The target is lactoylglutathione lyase from Pseudoalteromonas, or possibly one domain of it.

Target sequence: MQVDDIRVFVPCKNYQQSCDFYQALGFNVEPASGDLSIATSGECSLFLQRYYKKEFAENLMLQVCVLNINEAFNTISKLTHFDIRFEGIKQEPWGKVIYLWGPSGELLHITELN

The binder is an antibody Fv with a heavy chain (HC) and a light chain (LC), each numbered sequentially.

Starting design: VH: EVQLQESGAELMKPGASVKISCKATGYTFTLGFIEWIKQRPGHSLEWIGEINPLRGSTYYNEKVKGKVTFTADASSNTAYMQLSSLTSEDSAVYYCARNGPGDRYWGQGTTLTVSS VL: DIELTQSPATLSVTPGDSVSLSCRASQSVNENLHWYQQKSHESPRLLIKYATTLVSGIPSRFSGSGSGTDFTLSINSVETEDFGVYFCQQIYDDYSTFGGGTKLDIK

The target site comprises loop residues K13, N14, D35 and R50 to K53, strand residue Q49, and helix residues K54 to F56. All structures and binding effects here are computed, not measured. The starting design is the first running best.

## Variant 1

HC F33 rests against target K53 and F56, and HC R55 grazes target E55. HC N99 has a backbone hydrogen bond with target Y51, while LC Y50 lies against target R50 and bonds to its backbone. Is HC F33->Y/HC R55->L/HC N99->L/LC Y50->F predicted to improve on the running best?

Prediction: No, a large step backward. No reliable pose emerges, and the four substitutions cannot be judged separately.

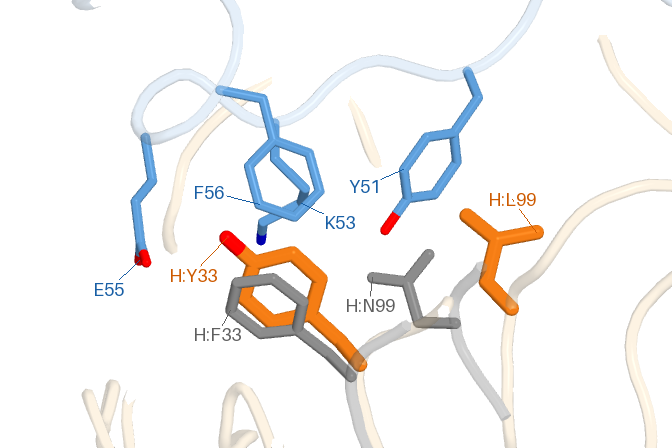
HC F33->Y/HC N99->L overlaid on the earlier pose near target Y51, K53, E55 and F56, with old side chains gray, new ones orange and target residues blue. Each close-up shows one of several predicted models, with close polar atoms joined by dashes; the discussion ignores those that don't recur across predictions.

## Variant 2

HC N52, in CDR-H2, hydrogen-bonds to target E55. Is HC N52->R favourable or unfavourable for predicted binding?

Prediction: Strongly unfavourable. The binder's placement becomes uncertain. Arginine could in principle pair with glutamate, but in this setting it may be too long to replace asparagine's bond.

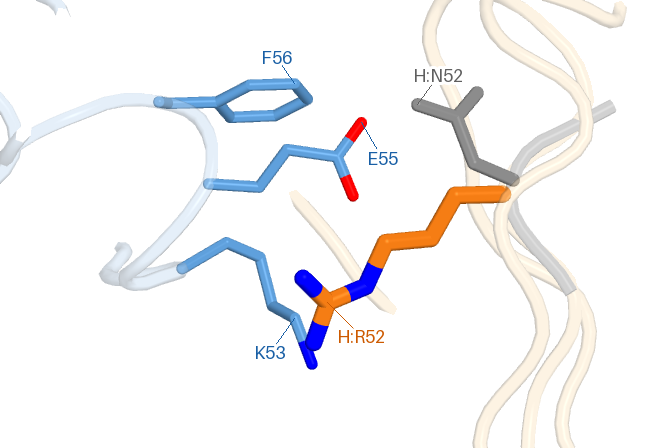
HC N52->R overlaid on the earlier pose near target K53, E55 and F56.

## Variant 3

Framework residue LC K49 forms a salt bridge with target D35. Does LC K49->Y hurt or help modelled binding?

Prediction: It hurts greatly. There is no dependable pose, probably because neutral tyrosine cannot balance the aspartate's charge.

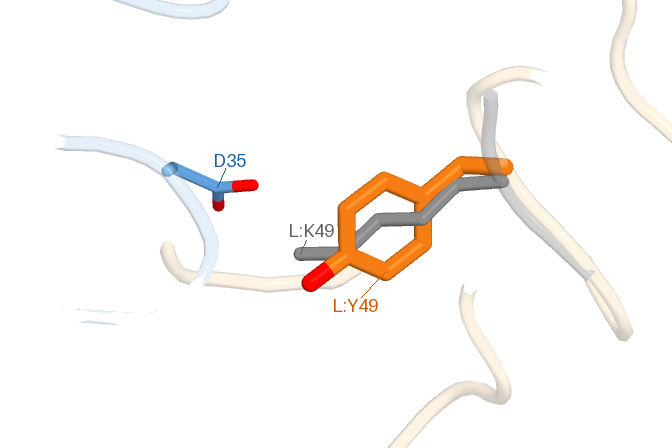
LC K49->Y overlaid on the earlier pose near target D35.

## Variant 4

HC G100, in CDR-H3, brushes target Y51. How does HC G100->P alter recognition of the target?

Prediction: Recognition worsens. The pose is uncertain, and proline's ring may forbid a loop shape that flexible glycine allows.

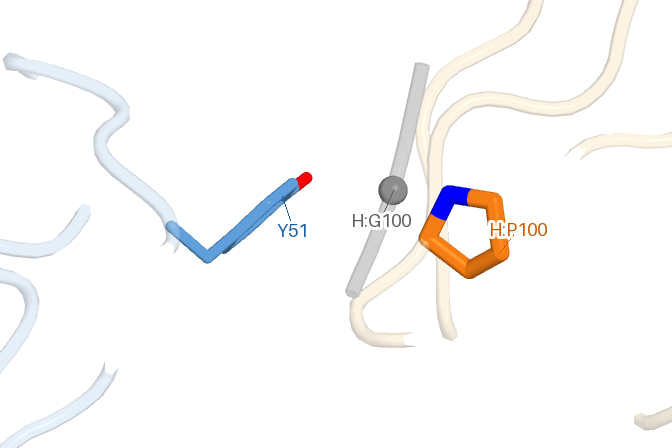
HC G100->P beside target Y51.

## Variant 5

LC Y50, in CDR-L2, lies against target R50 and hydrogen-bonds to its backbone. Is LC Y50->Q expected to raise affinity?

Prediction: No, predicted affinity is about unchanged, so tyrosine stays. Glutamine keeps the packing without the bond, and HC F33 gains contact with target E55. The aromatic ring seems dispensable here.

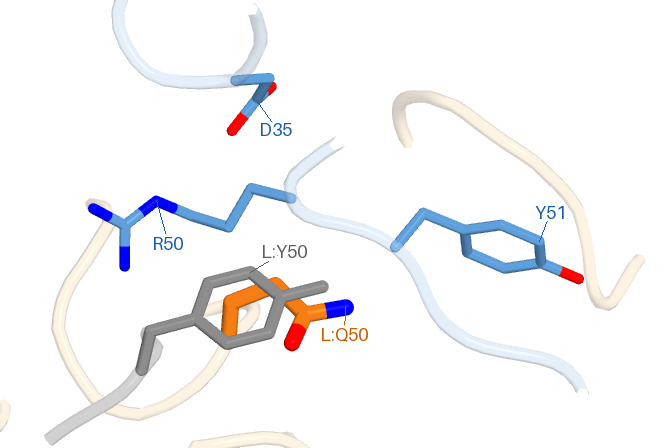
LC Y50->Q with target D35, R50 and Y51.

## Variant 6

LC N30, in CDR-L1, sits against target N14. Is LC N30->K worth synthesizing for tighter binding?

Prediction: No, it is expected to bind far worse. No trustworthy pose results. A longer, positive side chain may fit poorly beside target N14 and the positive K13.

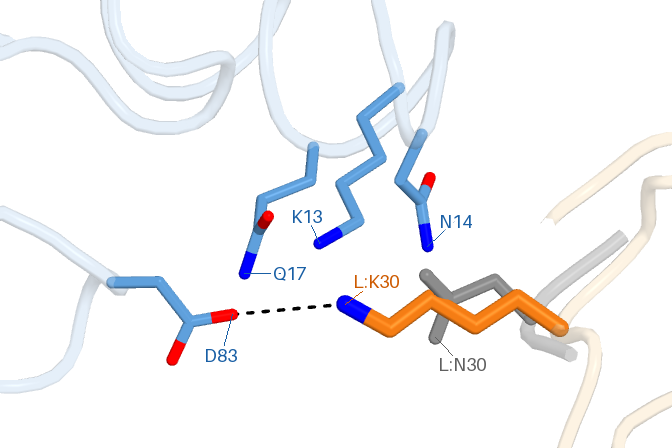
LC N30->K with target K13, N14, Q17 and D83.

## Variant 7

HC N52 hydrogen-bonds to target E55 in the helix. Is HC N52->S predicted to improve on the running best?

Prediction: No, a step backward. The pose is unresolved. Serine may be too short to reach the glutamate, which together with variant 2 suggests that this bond depends on length.

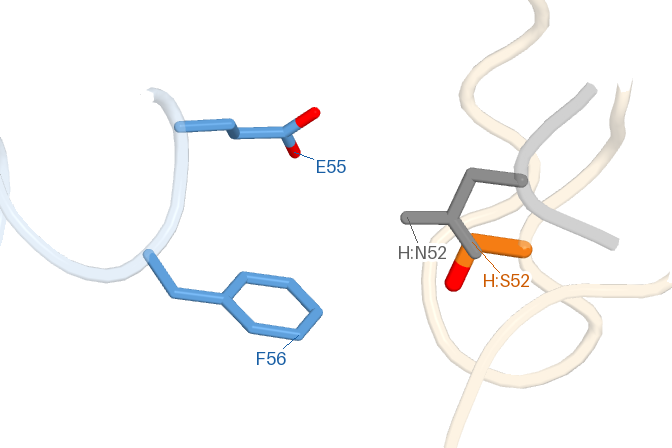
HC N52->S near target E55 and F56.

## Variant 8

HC S57, in CDR-H2, also hydrogen-bonds to target E55. Is HC S57->D favourable or unfavourable for predicted binding?

Prediction: Unfavourable. The binder cannot be placed reliably, plausibly because a hydrogen-bond donor gives way to a negative charge that repels the glutamate.

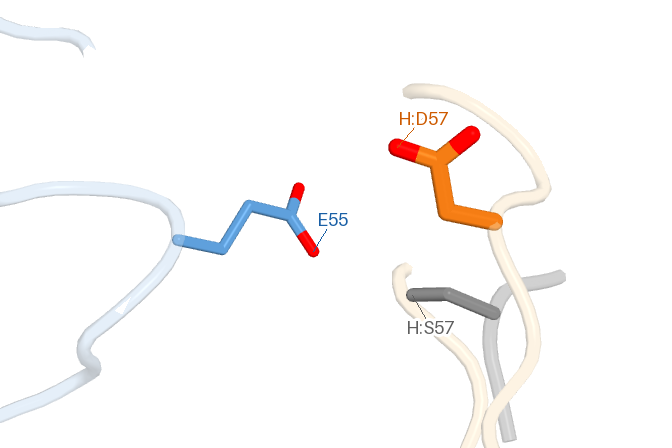
HC S57->D beside target E55.

## Variant 9

HC L31, in CDR-H1, has no lasting contact with the target. Does HC L31->V hurt or help modelled binding?

Prediction: Neither, so leucine stays. Valine makes no lasting contact either, which probably explains the indifference.

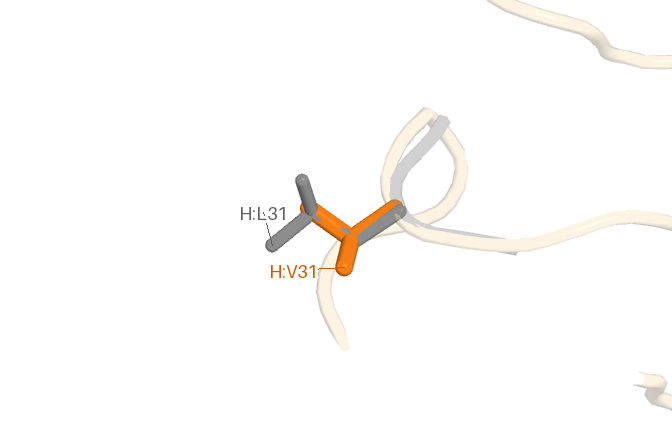
HC L31->V, with no target residue close enough to draw.

## Variant 10

HC F33, in CDR-H1, rests against target K53 and F56. How does HC F33->P alter recognition?

Prediction: Recognition worsens sharply, leaving no convincing pose. Proline likely removes a broad surface for the lysine's carbon chain and the target's aromatic ring, and may distort the backbone.

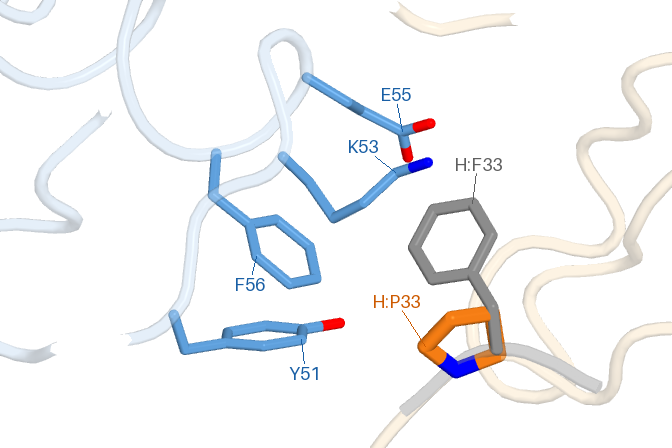
HC F33->P overlaid on the earlier pose near target Y51, K53, E55 and F56.

## Variant 11

LC Y92, in CDR-L3, leans on target K13. Is LC Y92->R expected to raise affinity?

Prediction: No, computed affinity is about the same, and the substitution is not kept. Arginine makes no stable contact, suggesting that tyrosine's packing contributes little.

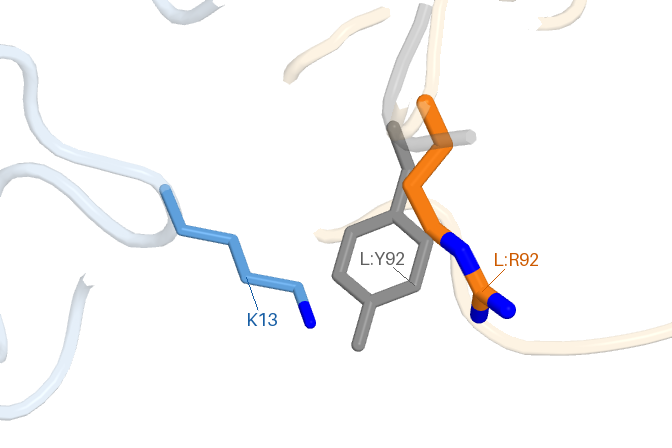
LC Y92->R near target K13.

## Variant 12

HC E50 forms a salt bridge with target K53, and HC S57 bonds to target E55. LC N30 and LC Y92 touch target N14 and K13, respectively. Is HC E50->V/HC S57->K/LC N30->R/LC Y92->I worth synthesizing for tighter binding?

Prediction: No, predicted binding is far worse, with no reliable pose. The lost salt bridge and another positive residue at LC 30 are both suspects, but neither is isolated.

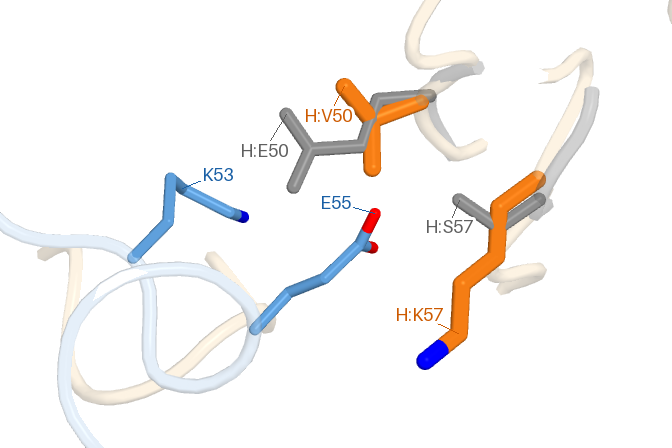
HC E50->V/HC S57->K overlaid on the earlier pose near target K53 and E55.

## Variant 13

LC E31, in CDR-L1, only skims target Y15, Q16 and R50. Is LC E31->V predicted to improve on the running best?

Prediction: Yes, an improvement, and it becomes the running best. Valine settles against target N14, LC N32 meets target Y52, and LC Y50 gains packing with target Y51 and a bond to the Y52 backbone. HC N52 and HC S57 lose their bonds to target E55, as does HC N99 to target Y51. A compact, uncharged side chain may let the light chain sit more snugly, outweighing those losses.

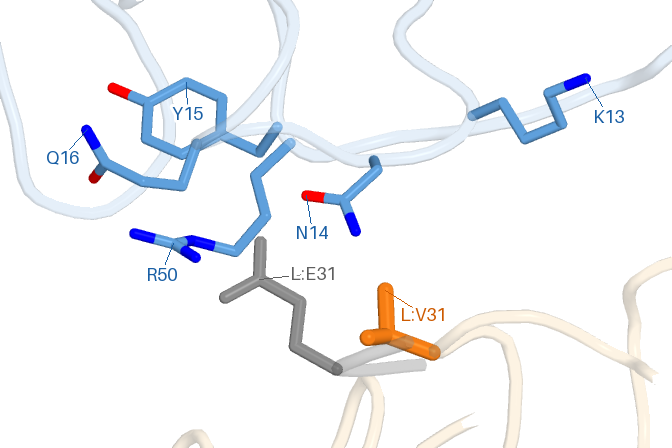
LC E31->V with target K13, N14, Y15, Q16 and R50.

## Variant 14

HC E50, in CDR-H2, pairs its charge with target K53. Is HC E50->Y favourable or unfavourable for predicted binding?

Prediction: Unfavourable. Tyrosine lies against target K53 and bonds to target E55, while HC Y59 loses its own bond to that glutamate. LC D93 gains a salt bridge with target K54. These contacts apparently cannot repay the loss of the original charge pair.

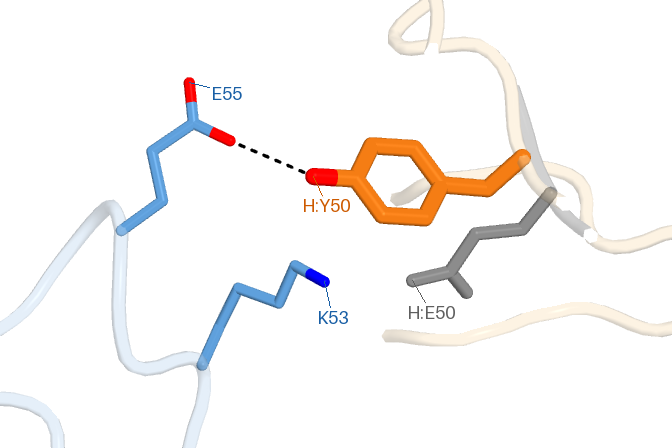
HC E50->Y with target K53 and E55.

## Variant 15

HC Y59, in CDR-H2, hydrogen-bonds to target E55. Does HC Y59->H hurt or help modelled binding?

Prediction: It helps, and joins LC E31->V in the running best. The smaller histidine only grazes target K53 and E55, so the contacts do not explain the gain.

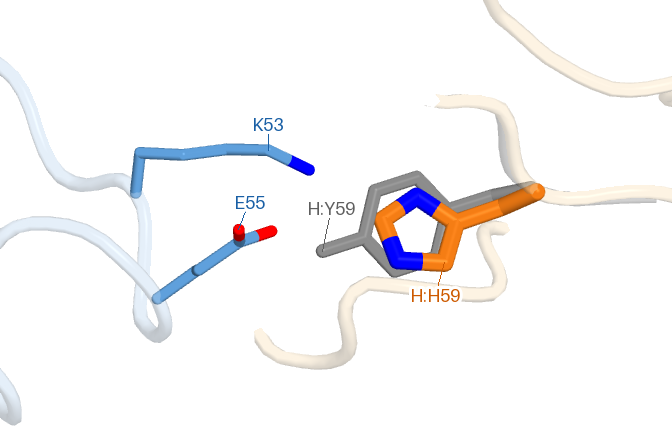
HC Y59->H with target K53 and E55.

## Variant 16

HC E50 pairs with target K53, HC N99 brushes target Y51, and LC V31 touches target N14. LC Y50 lies against target R50 and Y51 and bonds to the Y52 backbone. How does HC E50->V/HC N99->Y/LC V31->P/LC Y50->F alter recognition?

Prediction: Recognition worsens greatly, and the pose is uncertain. Losing the salt bridge, removing the tyrosine hydroxyl or stiffening CDR-L1 could each contribute.

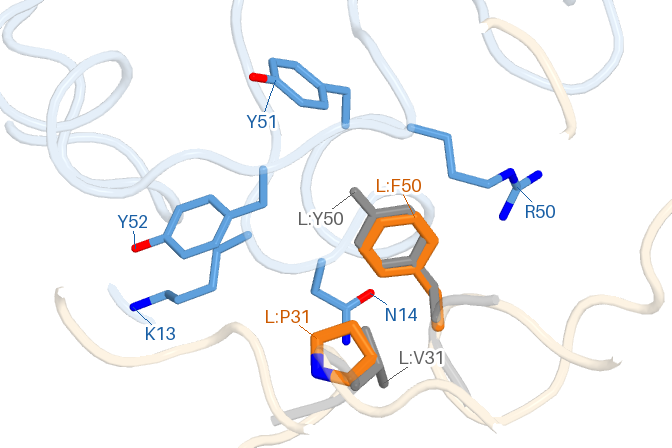
LC V31->P/LC Y50->F overlaid on the earlier pose near target K13, N14, R50, Y51 and Y52.

## Variant 17

HC G32 has no lasting target contact, and HC N52 now just grazes target F56. LC I91 skims target Y52, and LC Y92 leans on target K13. Is HC G32->A/HC N52->R/LC I91->T/LC Y92->L expected to raise affinity?

Prediction: Yes, predicted affinity improves, and all four enter the running best. HC R52 rests against target F56, the other three positions contact the target much as before, and LC N32 loses its packing with target Y52. Unlike in variant 2, arginine has no bond to target E55 to displace, and its flat, charged tip may suit an aromatic neighbour. Still, no single substitution can be credited.

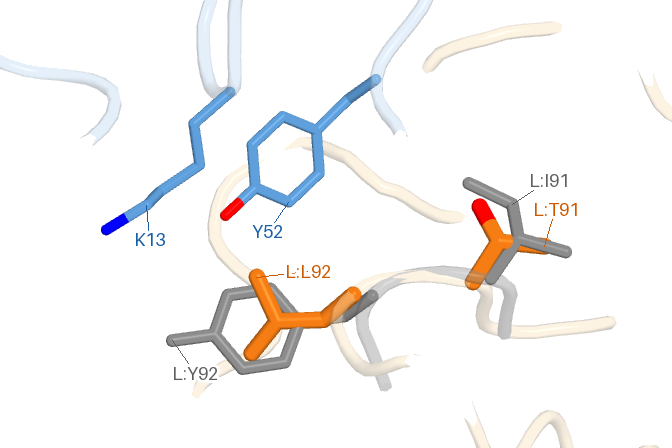
LC I91->T/LC Y92->L with target K13 and Y52.

## What the target wants

Variant 17 is the overall best, predicted to be far better than the start. It carries HC G32->A/HC N52->R/HC Y59->H and LC E31->V/LC I91->T/LC Y92->L.

Final design: VH: EVQLQESGAELMKPGASVKISCKATGYTFTLAFIEWIKQRPGHSLEWIGEIRPLRGSTHYNEKVKGKVTFTADASSNTAYMQLSSLTSEDSAVYYCARNGPGDRYWGQGTTLTVSS VL: DIELTQSPATLSVTPGDSVSLSCRASQSVNVNLHWYQQKSHESPRLLIKYATTLVSGIPSRFSGSGSGTDFTLSINSVETEDFGVYFCQQTLDDYSTFGGGTKLDIK

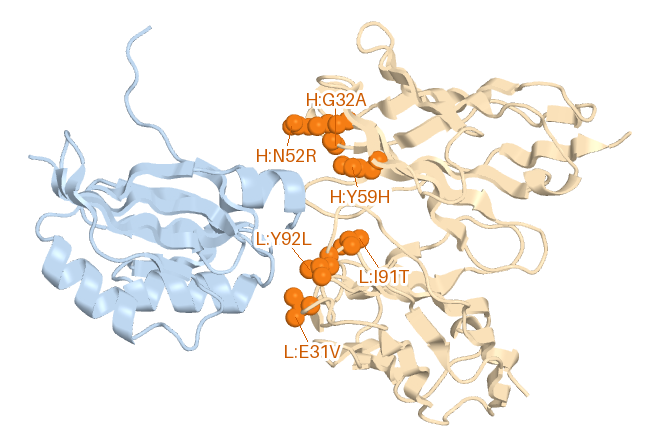
The final complex, with the target pale blue, the binder pale orange and side chains that differ from the start as orange spheres.

The predictions favour keeping two charge pairs, acidic HC E50 with target K53 and basic LC K49 with target D35, plus aromatic HC F33 against target K53 and F56. Beside target N14 they favour compact, uncharged residues, namely LC N30 and LC V31. LC 50 covers target R50 as tyrosine or, in the starting design, glutamine, while LC 92 seems tolerant. Histidine is preferred to tyrosine at HC 59, and HC R52 appears to suit target F56 only alongside other changes.

The confidently modelled final interface also uses untested positions: HC P101 on target Y51, LC N32 on the target K13 backbone, LC T53 on target R50 and LC D94 on target K53. Like charges remain close, with HC D103 near target D35 and LC D94 near target E55.

The predictions argue against breaking either charge pair, placing proline at HC 33 or HC 100, and adding positive charge at LC 30 or negative charge at HC 57. Hydrogen bonds to target E55 appear expendable once the light chain's contacts shift, so each substitution is best judged in the design that will carry it.